The target is dephospho-CoA kinase from Mycoplasmopsis pulmonis, the enzyme that catalyses the last step of coenzyme A synthesis. The site spans several helices and neighbouring loops, mixing hydrophobic and charged side chains.

Target sequence: MIAITGKAGVGKTTFLKKMEKKGYKILYSDNFFNQDYEKGNQSYQLIKDNLGQDFVNDQRVDKKRLKNWIKEDLSNLDRLEKLIYPLLKTHLEQNFYDFVEIPVLGSKNVDFYPLFSKIYNIEISESQRLEQLKKRGVDNSDISFFESINKGVIGKKVVNISLENLEKIEKF

The starting binder is a three-helix minibinder of 66 residues: SRDLREVEAYVAELIRVRRSEEFRETLLIQYSRYRRRAARARSARERRRAVEDFKREALENLLQQL

Modelled complex:
């Protein structure tokens, strides 16, 4: 099972759409939770039982109520992740996918890294990234500040690759 | 400045609770827009509005992926 990661606009969706057309099975992690929030599913029940009845309605998890609760205290996102991220991990252990789009490989609550035989981090060249950011009005001091507080995706299974080179791989 | 320190502390807190590459790149662009808006502000009221608008927009970005 292969993880696909990368920043916005690097071509993740383009690649994954091509793989779907070739018959590969894809999980988009955001779609998993959107579906699992429906009444009758495990995320719905865990949120109802642990956070309360006002976090759900007759159809699904009340996302507006969740958002307001996280706005009250950002640590509430960690509480939510502790409840529902294990469900995604269990789903991936019990179901086969060729590719998984997952924005977070690990949190302090759940580690998804062991599920994958390989992780493709799609990136553009640093010069191309800096040029695109400059067009958006981002200067070098802004980038330096963010790099001081954020580390990229790392590990032995991680392959940093351009979209062009990733698309040259004929068989996964 | 006090406003900049407040914004940078908020950025660090958002990155602490959300670790996606996609979120962080969007947040970088929003932070840069705040910096330019704050530099062009002509009053304390305009500077304060720039802080509040940044924080609201950044939190909305975090919550879109819920």
């Amino acid at each position: 099972m292969i993880a696909i990661t990368g920043k916005a606009g690097v071509g993740k969706t383009t690649f994954l759409k091509k793989m779907e057309k070739k018959g590969y099975k894809i999980l988009y992690s955001d779609n998993f939770f959107n579906q699992d929030y429906e009444k009758g599913n495990q995320s719905y029940q865990l949120i109802k039982d642990n956070l309360g009845q006002d976090f759900v309605n007759d159809q699904r998890v009340d996302k507006k109520r969740l958002k307001n609760w996280i706005k009250e205290d950002l640590s509430n996102l960690d509480r939510l992740e502790k409840l529902i991220y294990p469900l995604l991990k269990t789903h991936l252990e019990q179901n086969f996918y060729d590719f998984v789009e997952i924005p977070v490989l690990g949190s302090k609550n759940v580690d998804f890294y062991p599920l994958f035989s390989k992780i493709y981090n799609i990136e553009i060249s640093e010069s191309q990234r800096l040029e695109q950011l400059k067009k958006r009005g981002v200067d070098n001091s802004d980038i330096s500040f963010f790099e001081s507080i954020n580390k990229g995706v790392i590990g032995k299974k991680v392959v940093n690759i351009s979209l062009e080179n990733l698309e040259k791989i004929e068989k996964f | 400045s006090r406003d900049l320190r407040e914004v940078e502390a908020y950025v660090a807190e958002l990155i602490r609770v959300r670790r996606s590459e996609e979120f962080r790149e969007t947040l970088l662009i929003q932070y840069s827009r705040y910096r330019r808006r704050a530099a062009r502000a002509r009053s304390a009221r305009e500077r304060r509005r720039a802080v509040e608008d940044f924080k609201r927009e950044a939190l909305e970005n975090l919550l879109q992926q819920l």

All structures and outcomes here are computed, and none has been checked by experiment. Every mutation is in the binder, and each design is built on and compared with the best so far, the incumbent.

Val11→Leu + Glu25→Asp + Leu66→Met likely makes the binder looser. In helix 1, Leu11 keeps the target's Phe146 but loses Phe145. In helix 2, the shorter Asp25 still pairs with the target's Arg129 but trades Lys7 for Leu133. The terminal Met66 shifts toward the target's Leu77. The lost packing may outweigh the gains.

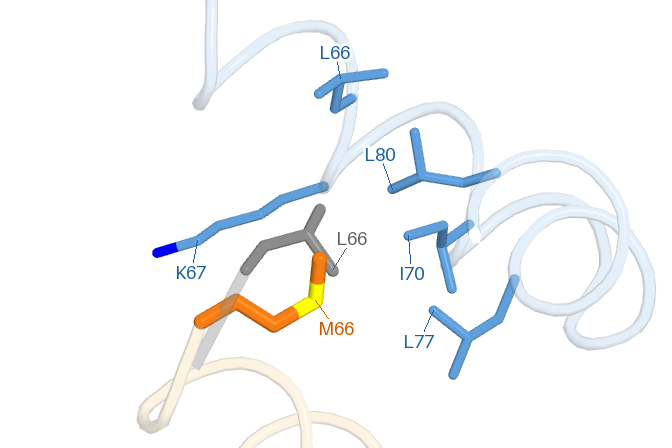
Leu66→Met near the target's Lys67, Ile70 and Leu77, with the old side chain gray, the new one orange and target residues blue. Here and below, any dashes link polar atoms that lie close in one sampled model; the text goes by what most predictions agree on, which may be fewer bonds.

Val11→Ala + Arg18→Phe + Glu21→Pro leaves predicted engagement about the same, so the incumbent stays. Ala11 only grazes the target, while Phe18, in the loop after helix 1, swaps a hydrogen bond to the target's Tyr85 for packing on Leu77. Pro21 rests against the target's Gly6, Lys7 and Pro103. Gains and losses may cancel.

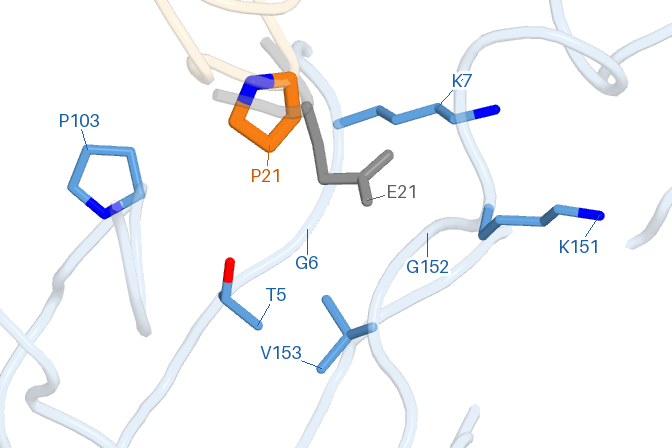
Glu21→Pro beside the target's Gly6, Lys7, Pro103 and Val153.

With Glu13→Arg + Ser32→Arg, predicted binding goes sharply down. Arg13 adds a salt bridge to the target's Asp73, and Arg32 turns serine's hydrogen bond to the target's Asp142 into another. However, the binder's Glu22 and Glu25 lose their bridges to the target's Lys12 and Arg129. Perhaps a long arginine in serine's place displaces helix 2.

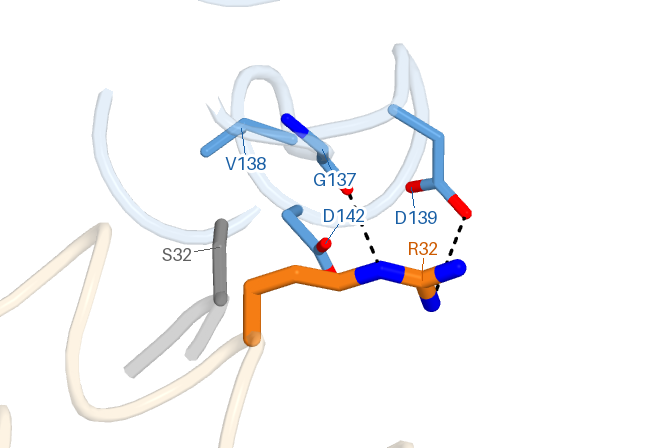
Ser32→Arg beside the target's Gly137, Val138 and Asp142.

Ile29→Tyr likely makes the binder tighter, and this becomes the incumbent. In helix 2, isoleucine meets only the target's Arg136, whereas tyrosine also covers Leu133 and Val138. The binder's Ser32 and Arg35 gain hydrogen bonds to the target's Gly137 backbone and Ser141. The broad ring probably fills this patch better, and as a lone mutation it earns the credit.

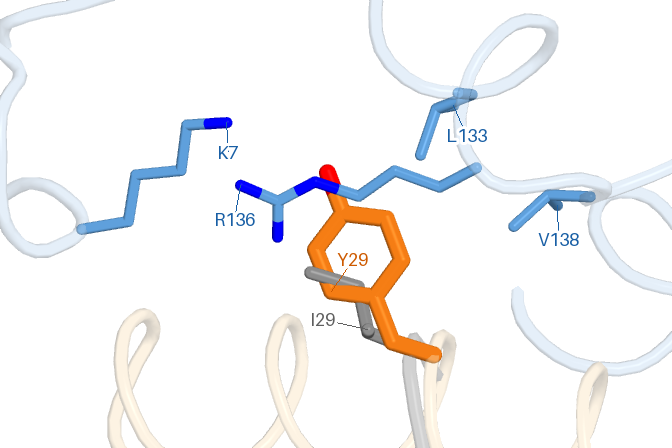
Ile29→Tyr with the target's Leu133, Arg136 and Val138.

Tyr10→Trp + Glu60→Asp reduces predicted engagement. Trp10 sits more fully on the target's Leu74 than tyrosine does, and Asp60 in helix 3 keeps the salt bridge to the target's Lys71. The binder's Ser20 slips off the target's Pro103, but the contacts offer no clear explanation.

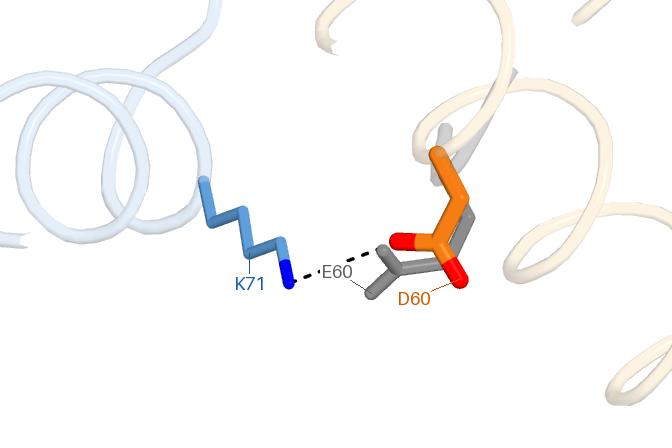
Glu60→Asp next to the target's Lys71.

For Val17→Leu + Arg56→Glu + Leu63→Met, predicted binding goes up, and all three are carried forward. Leu17 moves from the target's Leu77 to Leu74. In helix 3, Arg56 has no stable partner, but Glu56 bridges to the target's Lys67 and Lys71. Met63 leaves the target's Ile70 and Lys71 to lie along its Lys63, Leu66 and Lys67. An acid facing lysines is an appealing explanation, though no design isolates it.

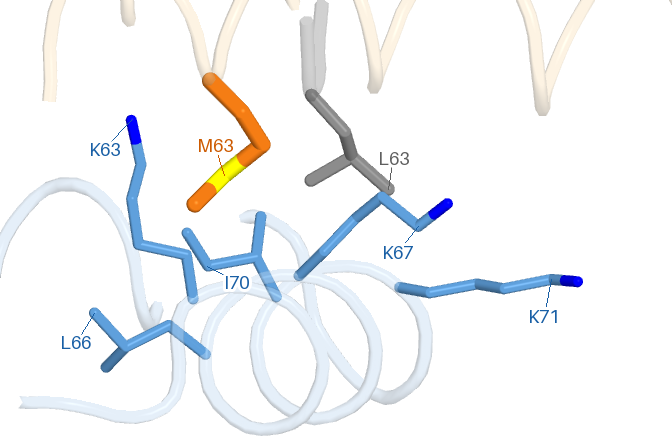
Leu63→Met among the target's Lys63, Leu66, Lys67, Ile70 and Lys71.

Val11→Ser + Glu25→Gln is expected to loosen the binder. Small, polar Ser11 hardly reaches the target's Phe145 and Phe146, which valine packs against. Neutral Gln25 stays on the target's Lys7 but gives up the salt bridge to Arg129. Either loss could be responsible.

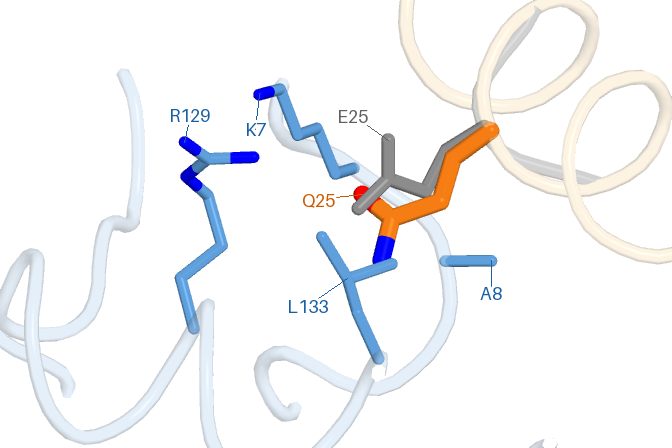
Glu25→Gln near the target's Lys7 and Arg129.

Leu66→Phe gives predicted engagement comparable to the incumbent's and is not kept. At the binder's C-terminus, leucine now lies on the target's Leu77 and Leu80, and phenylalanine extends this to Glu81 and Tyr85. Extra contact at a chain end, which may be mobile, seems to buy little.

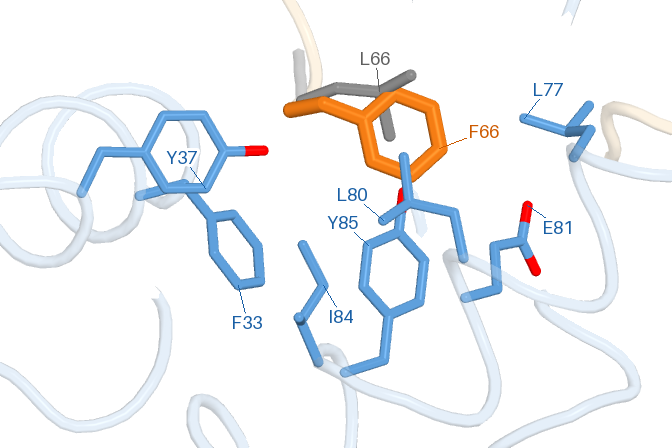
Leu66→Phe among the target's Leu77, Leu80, Glu81 and Tyr85.

Arg35→Tyr + Glu60→Met sends predicted binding steeply downward. Arg35 in helix 2 hydrogen-bonds to the target's Ser141 and pairs with Asp142, while Tyr35 finds no lasting partner. Met60 drops glutamate's salt bridge to the target's Lys67 and just brushes it. Removing complementary charges from separate helices is the likely cost.

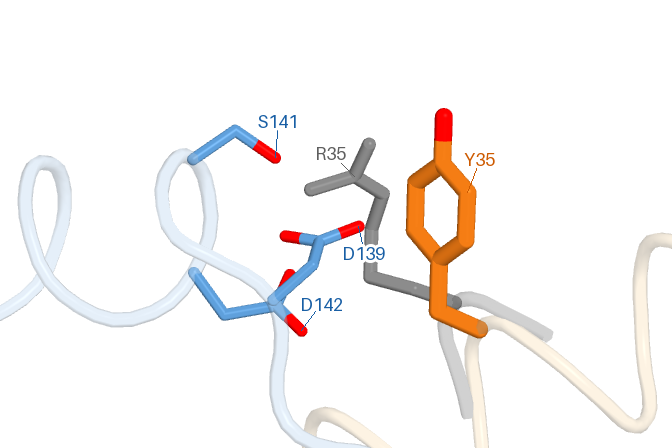
Arg35→Tyr near the target's Asp139, Ser141 and Asp142.

Glu22→Arg + Arg36→Tyr + Met63→Leu likely makes the binder much looser. Arg22 exchanges the target's Ala8 and Lys12 for salt bridges with Asp30 and Glu101, which looks reasonable. But Tyr36 loses arginine's hydrogen bonds to the backbone of the target's Arg136 and Gly137, and Leu63 retains only the target's Lys67. Those losses may dominate.

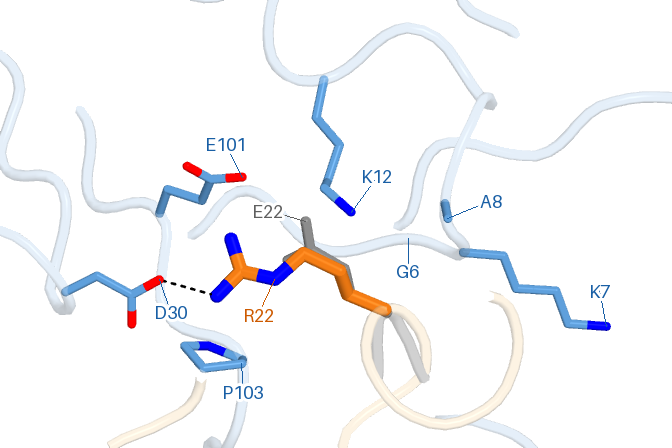
Glu22→Arg among the target's Ala8, Lys12, Asp30 and Glu101.

Glu8→Tyr + Tyr29→Val + Leu66→Glu greatly reduces modelled engagement. Tyr8 in helix 1 touches the target's Phe145, just as glutamate does. Val29 no longer reaches the target's Leu133, and Glu66, despite a hydrogen bond to the target's Tyr85, brings negative charge close to Glu81. Lost packing and repulsion could both contribute.

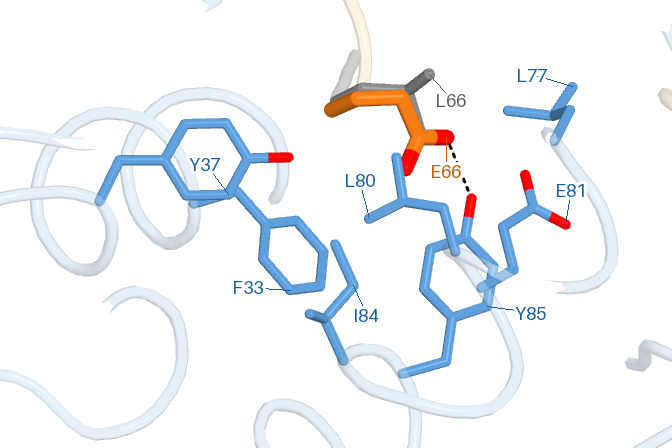
Leu66→Glu near the target's Leu77, Leu80, Glu81 and Tyr85.

With Glu8→Trp + Glu25→Trp, predicted binding falls a long way. Trp8 finds nothing beyond the target's Phe145. Trp25 spreads over the target's Lys7, Ala8, Arg129 and Leu133 but cannot form the salt bridge, and the binder's Leu28 comes off Leu133. The added bulk may crowd its neighbour without making up for the missing charge.

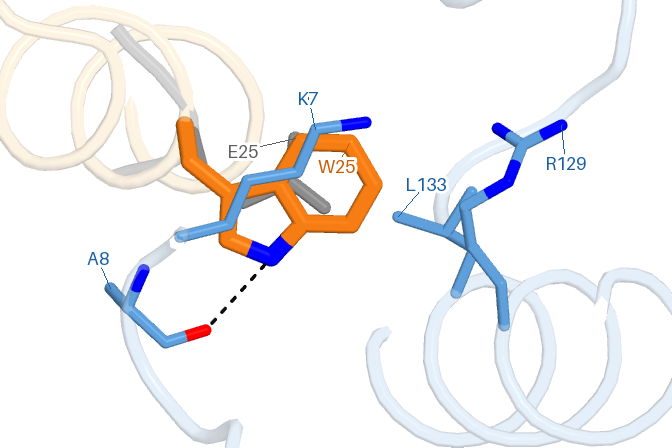
Glu25→Trp among the target's Lys7, Ala8, Arg129 and Leu133.

Ile15→Arg + Tyr29→Val is expected to give a far looser binder. Arg15 in helix 1 adds a hydrogen bond to the backbone of the target's Phe146, but places a charge against hydrophobic Phe146 and Ile149, where isoleucine is a natural fit. Val29 keeps only the target's Arg136, surrendering Leu133 and Val138. This again suggests the ring at 29 matters, though Arg15 may share the blame.

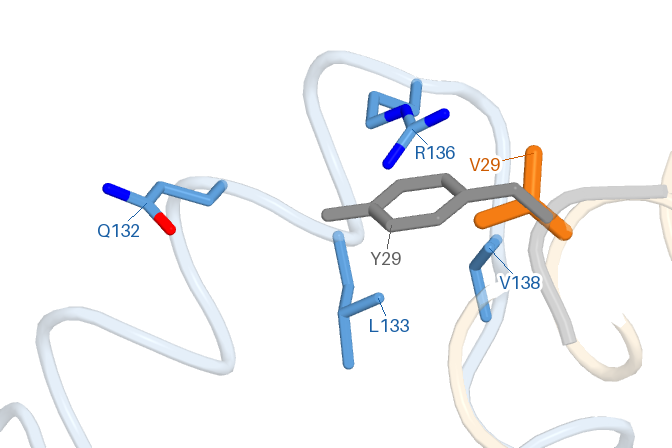
Tyr29→Val beside the target's Leu133, Arg136 and Val138.

Leu14→Met + Glu25→Tyr strongly reduces predicted engagement. Met14 in helix 1 keeps leucine's contact with the target's Leu74. Tyr25 lies on the target's Lys7 and Leu133, with no bridge to Arg129. That missing bridge is a plausible cause, but charge may not be everything here, since the Asp25 design keeps it and still fares worse.

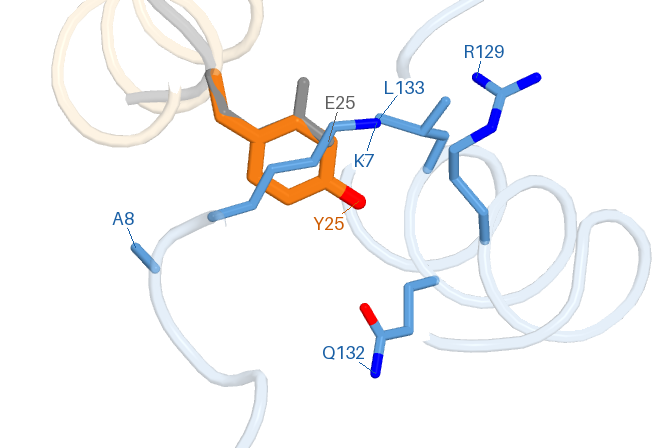
Glu25→Tyr near the target's Lys7, Arg129 and Leu133.

Glu13→Tyr moves predicted binding downward. Both side chains touch the target's Leu74, but with tyrosine present the binder's Leu14 loses Leu74 and its Arg18 loses the target's Leu77. The ring may be disturbing how helix 1 sits.

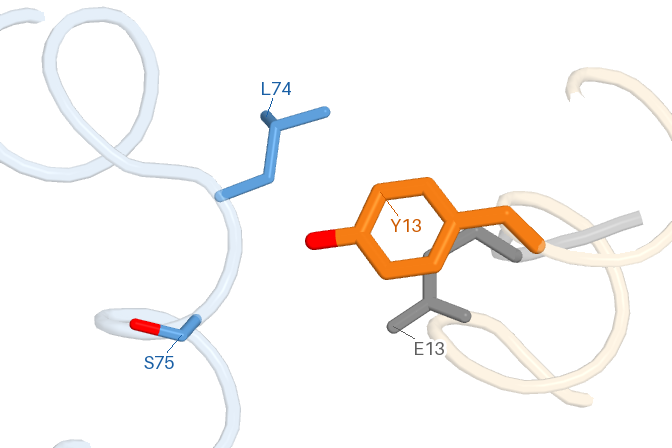
Glu13→Tyr beside the target's Leu74 and Ser75.

Arg18→Phe + Arg24→Ser likely tightens the binder, making this the incumbent. Phe18 gives up arginine's salt bridge to the target's Glu81 and hydrogen bond to Tyr85, and packs on Pro103 and Val104 as well as Leu77. Ser24 in helix 2 keeps the hydrogen bond to the target's Asn150 with less bulk, and the binder's Glu21 gains one there too. A ring plausibly suits this hydrophobic patch, but the earlier Phe18 design only breaks even, so Ser24 or the other surrounding residues may matter.

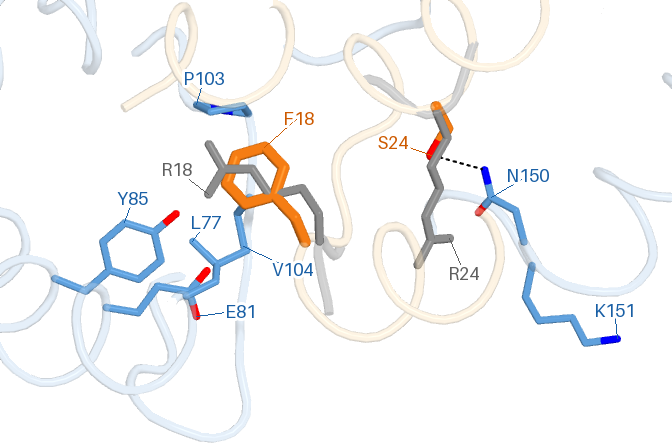
Arg18→Phe and Arg24→Ser with the target's Leu77, Glu81, Tyr85, Pro103, Val104 and Asn150.

Tyr10→His + Leu27→Tyr lowers modelled engagement. His10 stays on the target's Leu74, and Tyr27 in helix 2 stays on Phe146. The visible losses lie elsewhere: the binder's Phe18 and Ser20 leave the target's Pro103, and its Glu21 loses a salt bridge to the target's Lys7. A small shift of the whole binder may be responsible.

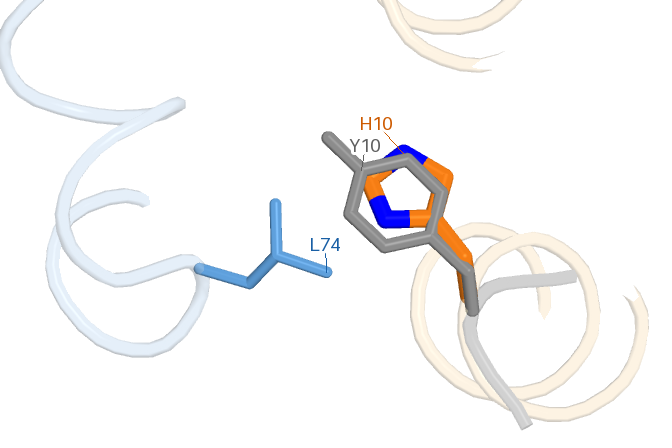
Tyr10→His next to the target's Leu74.

For Glu22→Gln + Leu59→Val, predicted binding holds about level, and the incumbent stays. Gln22 replaces the salt bridge to the target's Lys12 with a hydrogen bond and removes a like charge near Glu101, possibly an even trade. Val59 in helix 3 keeps the target's Lys67 and Lys71 and adds Ile70.

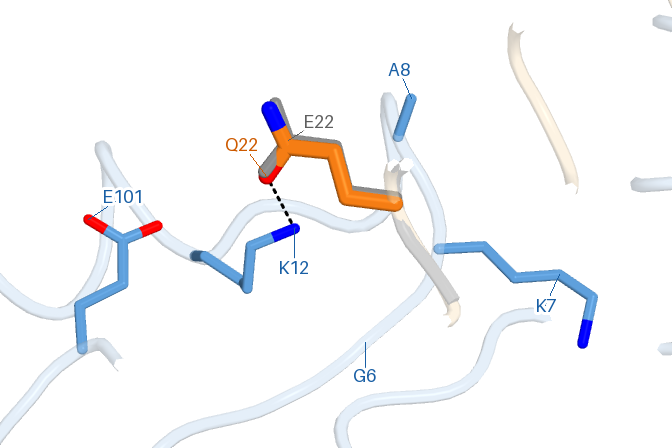
Glu22→Gln near the target's Ala8, Lys12 and Glu101.

The best design overall carries Val17→Leu + Arg18→Phe + Arg24→Ser + Ile29→Tyr + Arg56→Glu + Leu63→Met. It is predicted to bind far better than the start, with a confidently modelled interface.

Final sequence: SRDLREVEAYVAELIRLFRSEEFSETLLYQYSRYRRRAARARSARERRRAVEDFKEEALENLMQQL

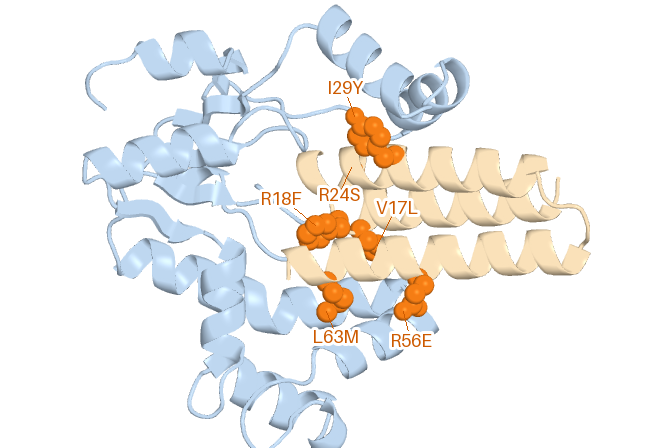
The final complex, with the target pale blue, the binder pale orange and side chains that differ from the start as orange spheres.

For this target, the predictions favor hydrophobic cover in several places. The best-isolated case is tyrosine at binder position 29, across the target's Leu133, Arg136 and Val138. The binder's Val11, Ile15, Leu27, Leu28 and Tyr31 gather around the target's Phe146, while its Leu14 and Leu17 meet the target's Leu74. Phenylalanine at 18 covers the target's Leu77, Pro103 and Val104, and methionine at 63 lies along the target's Lys63, Leu66 and Lys67.

Around that packing, the predictions favor matched polar groups, though mostly on evidence from combined mutations. That means glutamate at binder position 25 for the target's Arg129, glutamates at 56 and 60 for its Lys67 and Lys71, and arginines at 35 and 36 for its Asp142 and the backbone around Gly137. Small serines at binder positions 24 and 32 supply further hydrogen bonds, and positions 22, 59 and 66 appear to tolerate conservative changes.

The predictions argue against aromatics at binder positions 13, 25, 35 and 36, valine at 29, arginine at 15 or 32, and an acid at 66. Extra bulk or a new salt bridge is not enough by itself, especially when it comes at the cost of contacts the binder already makes.